Student: The target is a TonB C-terminal domain-containing protein from Betaproteobacteria, possibly just one domain of it.

Its sequence is: MGSPGGSVITESSASGETVDGLRGYRLAIATQARRFKRYPAQAMASGWAGSAEIRIEIDSEGRPRATTVARSSGHESLDRAALTMIEAGALRARLPESLRGKAFAVVLPVVFNLDDE

The starting antibody Fv is: VH: EVKLQESGGGLVQPGGSMKLSCVASGFDIEYSNMSWVRQSPEKGLEWVAEIRKSVLEYATHYAESVKGKFIISRDDSKSRLYLQMNSLRAEDTGIYYCVLSGLYKDPTPYWGQGTSVTVSS VL: DIQLTQSPAFMAASPGEKVTITCSVSSSVSSSFLHWYQQKSETSPKPWIYGASNLVSGVPVRFSGSGSGTSYSLTISSMEAEDAATYYCQQTDKYPLTFGGGTKLEIK

Backbone model:
């Protein structure tokens, strides 16, 4: 049985300037995504908290193509909020030159903590 | 369960217009990119147009063969995707499928059953 | 535009036979954005393999996919009658999104 996931460039598969670019882009996404984080009202009222890992795949022309939940927070509403926030951040994050023309993926954690409200 | 139902196809004369509609149920389409794909015996499967989800600012893209003739649009509050087709020609004949992608935890797209469009005098 | 060329256009296989269908891509695409569909008569295409190698839920394990760059393949380790269908590859890496011309697979 072969490994799933194809051959997109990832932090674990890349080297040199490409790894630095992926790490910088992940940080840029996280920075831009912060303002789009929305704690779902029903999740907050229910006391739901946790973290999700969101995988975002960028096509060779720099567009978000696929965004999936790599690890669920355990709550669909939190996972959907995380997906939306990461996509919004990715749309606004500056693409490093070392990644231009390349298809790649990054994984970002999103933490929902009731104390941060 | 996600279901897609296309409508609005039929027979139309060359130069005519037609508007296709697709109703989605079982899913909030706000979170999906949506596309039209057509199929004919002569050309096989052919991507026609895409409209990206709300968070991606509803960006649209068109196949060169339909650019300037077709207009893709969506109404998320009604769970509908549309394709306005103008200046129709015989080569636009085919089955038109509504395609919805990017569902929560499902990396694969959903396809409707299609609606038939025939451009003929 | 990225052209996807499938080979063969038609083939027949006996039950139990290994089947390989290829998809040649005119310029390199990421394997994460190369997909396969199965279509039977009078039905819409069904997602079959996504990201070159990942089986869609419900697809029999006798199917597999592989490839990268400009060369991809779908393999059936042991042909069964229900596998008779037309198979299409698709790339979603660059606009316009494009499909292969299809491979019609029949059972002998």
């Amino acid at each position: 049985m072969g490994s799933p996931g194809g051959s997109v460039i990832t932090e674990s598969s890349a080297s040199g300037e490409t790894v630095d670019g992926l790490r910088g882009y992940r940080l840029a996404i996280a920075t831009q995504a912060r303002r789009f984080k929305r704690y779902p009202a029903q999740a907050m009222a229910s006391g739901w908290a946790g973290s999700a890992e969101i995988r975002i795949e960028i096509d060779s022309e720099g567009r978000p193509r696929a965004t999936t939940v790599a690890r669920s927070s355990g709550h669909e509403s939190l996972d959907r909020a995380a997906l939306t926030m990461i996509e919004a951040g990715a749309l606004r994050a500056r693409l490093p030159e070392s990644l231009r023309g390349k298809a790649f993926a990054v994984v970002l954690p999103v933490v929902f903590n009731l104390d941060d409200e | 369960e996600v279901k897609l139902q296309e409508s609005g196809g039929g027979l139309v004369q060359p130069g005519g217009s037609m508007k296709l509609s697709c109703v989605a149920s079982g899913f909030d389409i706000e979170y999906s990119n949506m596309s039209w794909v057509r199929q004919s015996p002569e050309k096989g499967l052919e991507w026609v147009a895409e409209i990206r989800k709300s968070v991606l600012e509803y960006a649209t893209h068109y196949a060169e063969s339909v650019k300037g003739k077709f207009i893709i649009s969506r109404d998320d509050s009604k769970s509908r995707l549309y394709l306005q087709m103008n200046s129709l020609r015989a080569e636009d004949t085919g089955i038109y499928y509504c395609v919805l992608s990017g569902l929560y935890k499902d990396p694969t797209p959903y396809w409707g059953q299609g609606t038939s469009v025939t451009v003929s005098s | 535009d990225i052209q996807l060329t499938q080979s063969p256009a038609f083939m027949a296989a006996s039950p139990g036979e290994k089947v390989t269908i290829t998809c040649s891509v005119s310029s390199s695409v990421s394997s994460s954005f190369l997909h396969w569909y199965q279509q039977k008569s009078e039905t819409s295409p069904k997602p079959w393999i996504y990201g070159a190698s990942n089986l869609v839920s419900g697809v029999p394990v006798r199917f597999s996919g592989s490839g990268s760059g400009t060369s991809y393949s779908l393999t059936i380790s042991s042909m069964e009658a229900e596998d008779a269908a037309t198979y299409y590859c698709q790339q979603t890496d660059k606009y316009p999104l494009t499909f292969g011309g299809g491979t019609k697979l029949e059972i002998k």

Where is the site?

Tutor: It spans a helical face from Glu76 to Arg92, neighboring strands, the loop from Asp59 to Pro64 and the N-terminal segment. Numbering is sequential along each chain; H: and L: mark the antibody's heavy and light chains, and unprefixed residues are the target's. All structures and binding effects here are computed estimates, with no experimental test behind them.

Student: Where does H:L103S/L:Y95L stand relative to the starting sequence?

Tutor: Ahead in predicted binding, so it becomes the parent sequence. In CDR-L3, L:Leu95 lies against Arg63 as tyrosine does, but trades a hydrogen bond to Arg65 for one from its backbone to Glu61. CDR-H3 position 103 makes no lasting contact either way, while neighboring H:Tyr104 switches its hydrogen bond from Asp79 to Glu76. Neither replacement can be credited alone.

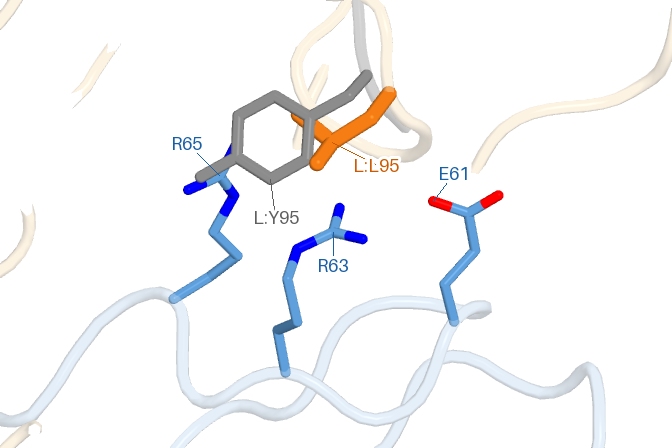
L:Y95L beside Glu61, Arg63 and Arg65, with the old side chain gray, the new one orange and target residues blue. Dashes in these pictures mark polar contacts in a single prediction; the text follows the consensus of the predictions, so the two can differ.

Student: Suppose L:D93L/L:L95Q is introduced. What happens to binding?

Tutor: It probably weakens greatly, and the model finds no reliable placement. In the parent sequence, L:Asp93 hydrogen-bonds to Ser60 and its backbone, which a leucine side chain cannot do. Glutamine also makes the Arg63 contact more polar, so either could be responsible.

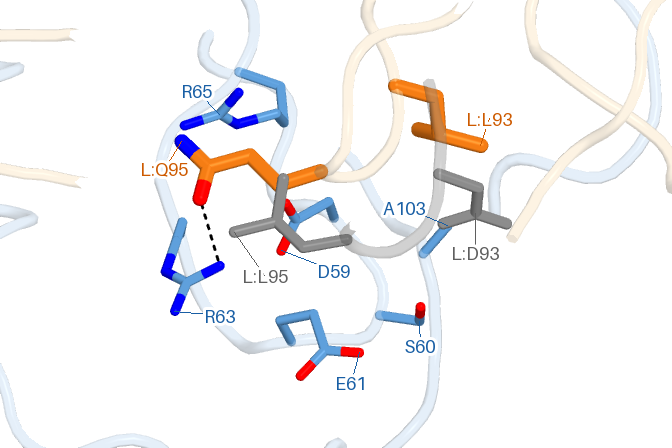
L:D93L/L:L95Q near Ser60, Glu61 and Arg63.

Student: Will H:V55I/L:T92S let the binder engage more strongly?

Tutor: No, much less strongly, by prediction. In CDR-H2, H:Val55 rests on Thr84, Glu87 and Ala88; the larger isoleucine loses Glu87, perhaps fitting the helix poorly. L:Thr92 and its serine replacement both only graze Asp59 and Arg65. Contacts with Arg80 and Val8 disappear elsewhere, and the cause stays unresolved.

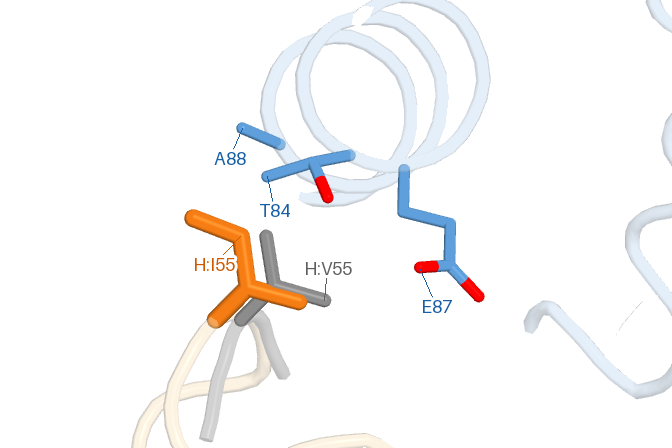
H:V55I against Thr84, Glu87 and Ala88.

Student: How does H:E50Q alter the interaction?

Tutor: The predicted interaction is greatly diminished, with no dependable binding pose. H:Glu50 in CDR-H2 forms a salt bridge with Arg65. Glutamine keeps the size but drops the charge, which may matter beside this arginine.

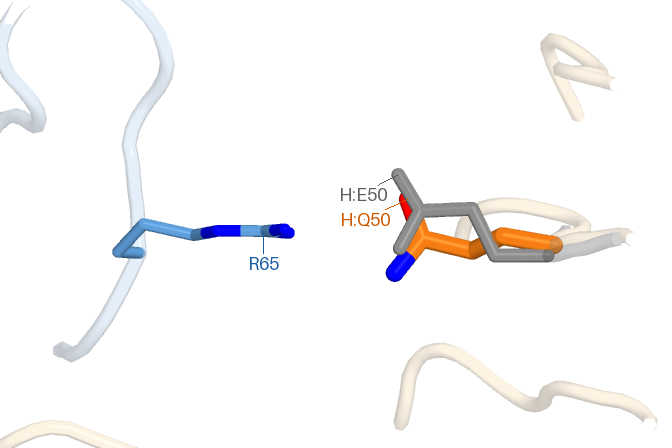
H:E50Q near Arg65, overlaid on the parent pose.

Student: Where does L:L97W stand against the parent sequence?

Tutor: Ahead in the predictions, and it is carried forward. In CDR-L3, leucine scarcely reaches Arg65, whereas tryptophan lies against it, plausibly because a broad aromatic ring suits arginine. L:Thr92 gains a hydrogen bond to Arg65 too. The H:Glu50 salt bridge disappears, so that bridge is not always needed.

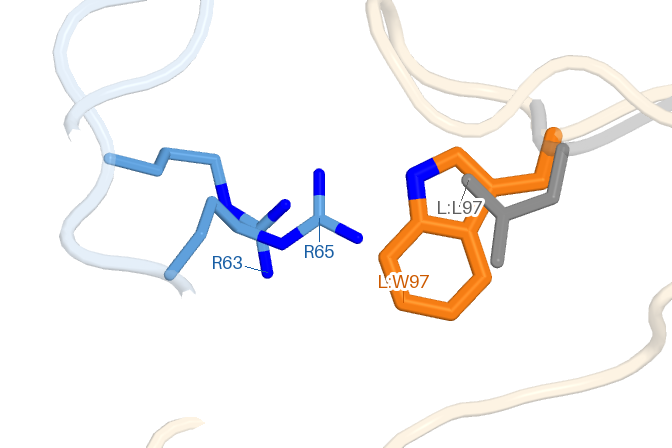
L:L97W beside Arg63 and Arg65.

Student: Suppose the next step introduces L:D93N/L:L95E. What happens?

Tutor: Binding probably weakens sharply, and no convincing pose emerges. Asparagine removes the charge from Ser60's hydrogen-bond partner, while glutamate puts an acid near Glu61. Either might disturb this loop contact.

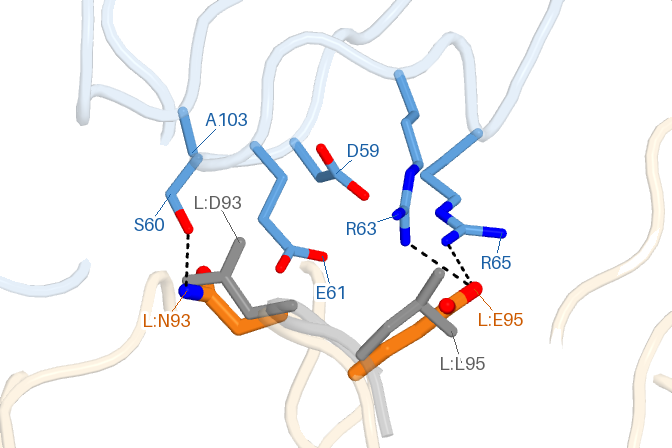
L:D93N/L:L95E near Ser60, Glu61 and Arg63.

Student: Will L:S31F make the binder engage more strongly?

Tutor: No, less strongly in the model. L:Ser31 in CDR-L1 hydrogen-bonds to the backbone of Ser7, while phenylalanine merely leans on that residue. A ring seems a poor substitute for a hydroxyl against this small, polar stretch.

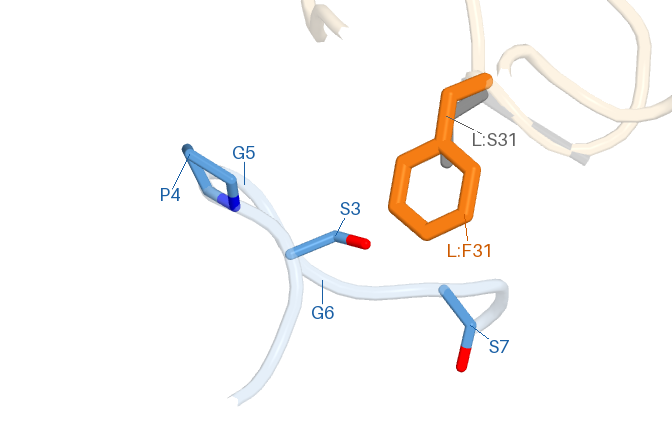
L:S31F beside the target segment from Ser3 to Ser7.

Student: What does H:K53Y/H:Y104S do to the interaction?

Tutor: It is predicted to be greatly diminished, leaving the pose uncertain. Tyrosine cannot reproduce the salt bridge from H:Lys53 to Glu87. Serine lacks the reach of H:Tyr104, which covers Val69 and Leu83 and hydrogen-bonds to Glu76. Their separate costs are unknown.

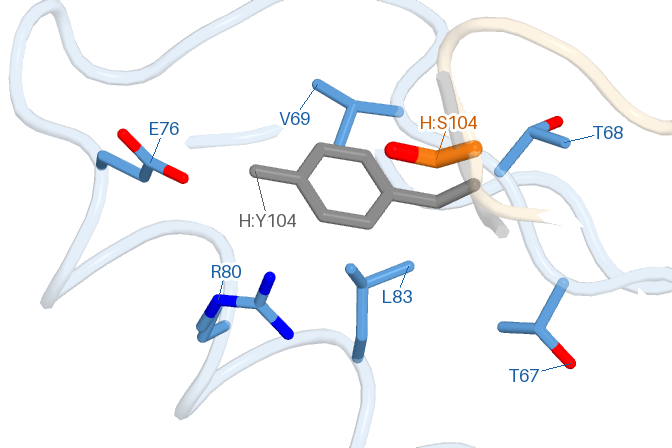
H:Y104S near Val69, Glu76, Arg80 and Leu83, overlaid on the parent pose.

Student: Where does H:E57W stand relative to the parent sequence?

Tutor: Far behind in predicted binding, with no trustworthy placement. H:Glu57 in CDR-H2 rests on Leu91 and pairs with Arg92. Tryptophan removes the charge and adds bulk, so apparently not every arginine welcomes an aromatic partner.

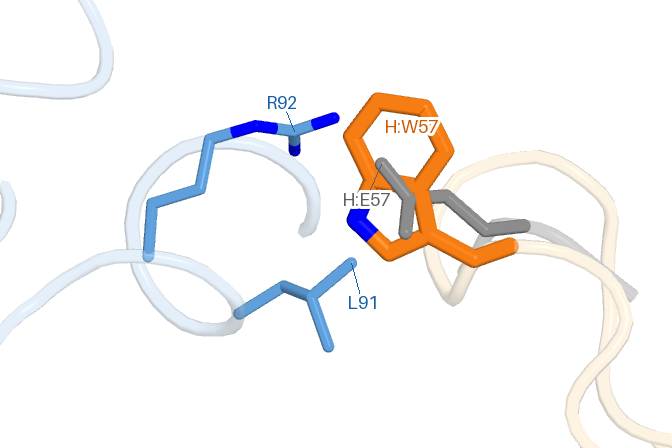
H:E57W near Leu91 and Arg92, overlaid on the parent pose.

Student: Suppose L:S32L goes in. What happens to binding?

Tutor: It likely improves, giving a new parent sequence. In CDR-L1, serine only brushes Gly6, Ser7 and Val8; leucine settles against Val8, Phe104 and the target's Glu57. Covering this partly hydrophobic patch plausibly outweighs the lost hydrogen bond from L:Ser31 to Ser7. L:Phe33 also regains contact with Ile58.

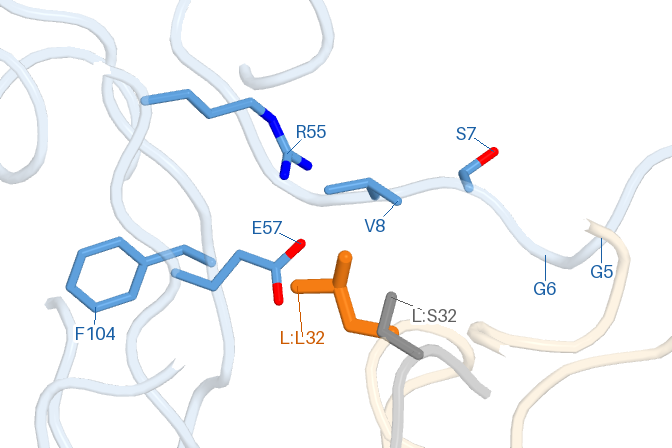
L:S32L among Val8, Glu57 and Phe104 of the target.

Student: Will H:L56V let it engage more strongly?

Tutor: No, far less strongly, the model predicts. H:Leu56 in CDR-H2 lies on Glu87 and Leu91, and the shorter valine hardly reaches Leu91, suggesting that length matters. H:Val55 also loses Thr84, and L:Thr92 its hydrogen bonds to Arg65, although the H:Glu50 bridge returns.

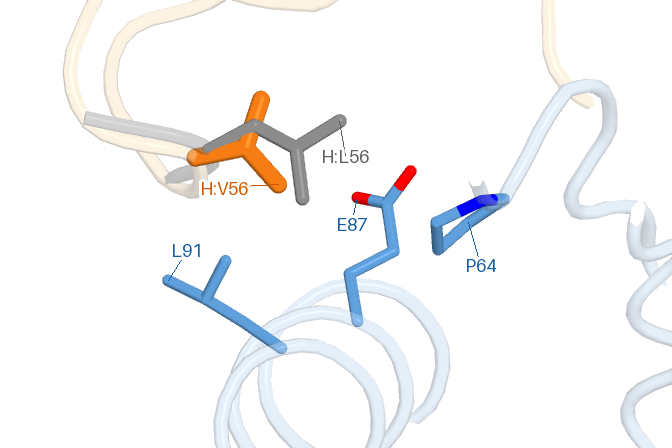
H:L56V near Pro64, Glu87 and Leu91.

Student: How does L:S53D/L:L95T alter the interaction?

Tutor: Predicted binding is essentially unaltered, so the parent sequence stays. In CDR-L2, aspartate reaches the Gly5 backbone where serine has no stable contact. L:Thr95 keeps the backbone bond to Glu61 and adds another hydrogen bond there, but leaves Arg63, which H:His61 now contacts. The extra hydrogen bonds bring no evident net gain.

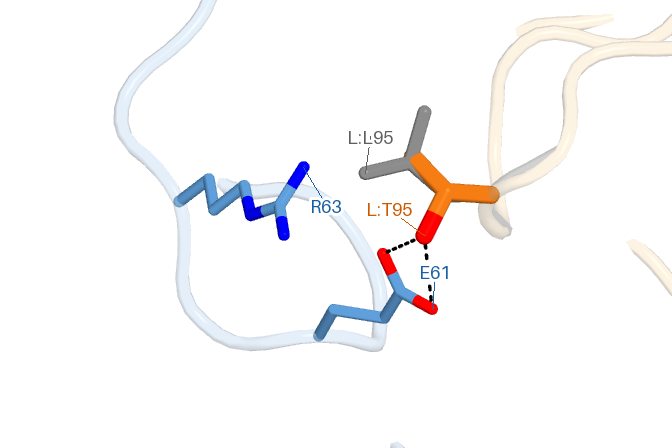
L:L95T beside Glu61 and Arg63.

Student: Where does the reversion L:W97L stand?

Tutor: About level with the parent sequence in predicted binding, so tryptophan stays. Leucine again scarcely reaches Arg65 and L:Thr92 loses its bonds there, but the H:Glu50 bridge returns. The two arrangements may compensate, and tryptophan's earlier advantage seems to depend on the rest of the design.

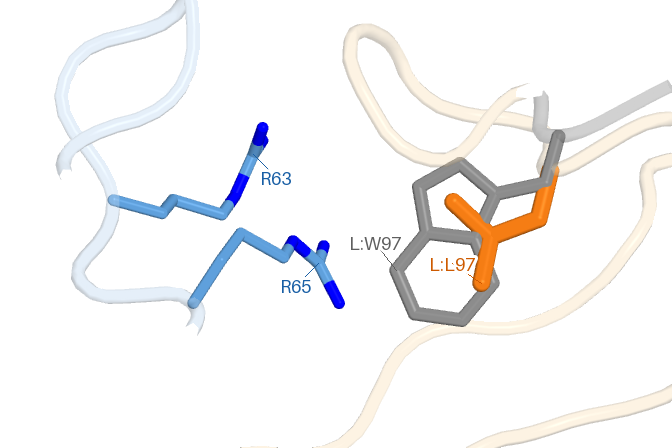
L:W97L beside Arg63 and Arg65.

Student: Suppose L:S53D is introduced alone. What happens?

Tutor: Probably little change, and it is not kept. Neither serine nor aspartate holds a lasting contact here, so the earlier Gly5 bond looks unreliable. This also suggests that L:L95T is roughly neutral.

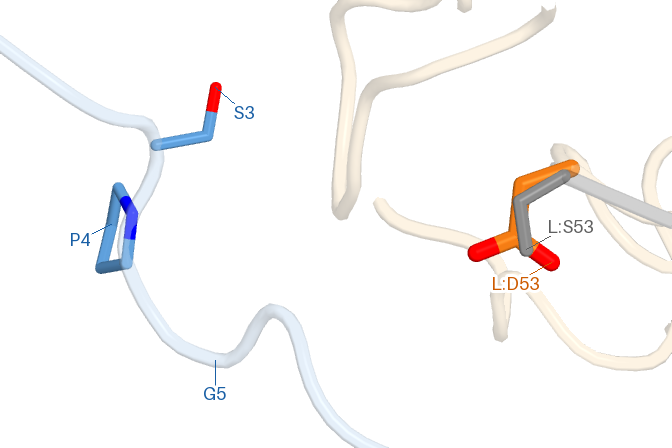
L:S53D near Ser3, Pro4 and Gly5.

Student: Which design is best overall?

Tutor: The one carrying H:L103S/L:S32L/L:Y95L/L:L97W. Its predicted binding is far better than the start's, and its interface is modeled with confidence.

Its sequence is: VH: EVKLQESGGGLVQPGGSMKLSCVASGFDIEYSNMSWVRQSPEKGLEWVAEIRKSVLEYATHYAESVKGKFIISRDDSKSRLYLQMNSLRAEDTGIYYCVLSGSYKDPTPYWGQGTSVTVSS VL: DIQLTQSPAFMAASPGEKVTITCSVSSSVSSLFLHWYQQKSETSPKPWIYGASNLVSGVPVRFSGSGSGTSYSLTISSMEAEDAATYYCQQTDKLPWTFGGGTKLEIK

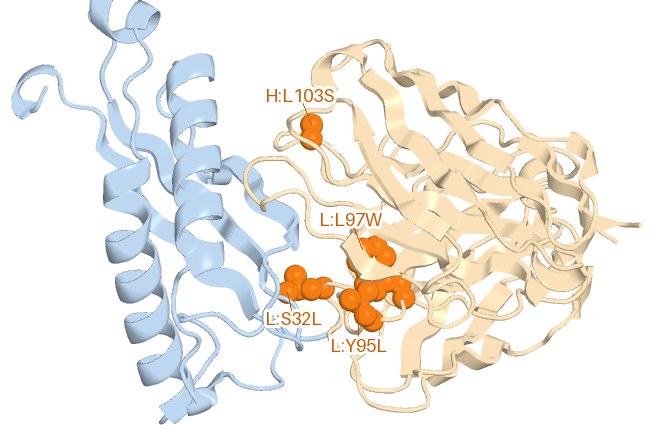
The final complex, target pale blue and binder pale orange, with side chains that differ from the start as orange spheres.

Student: What does this target want from a binder?

Tutor: Along the helix, the predictions favor an acid at H:57 for Arg92 and leucine's reach at H:56 for Leu91. They also support keeping H:Lys53 for Glu87, compact H:Val55, and H:Tyr104 over Val69 and Leu83, though these are changed only in pairs.

On the light chain, they favor hydrophobic L:Leu32 against Val8 and Phe104, beside small, polar L:Ser31. At the target's loop, they support L:Asp93 for Ser60, again from paired replacements, with leucine or threonine at L:95. For Arg65, they favor keeping H:Glu50, with either tryptophan or leucine at L:97 once L:Leu32 is present.

They disfavor removing the acid at H:50, shortening H:56, putting bulky rings at H:57 or L:31, and replacing L:Asp93 together with glutamine or glutamate at L:95.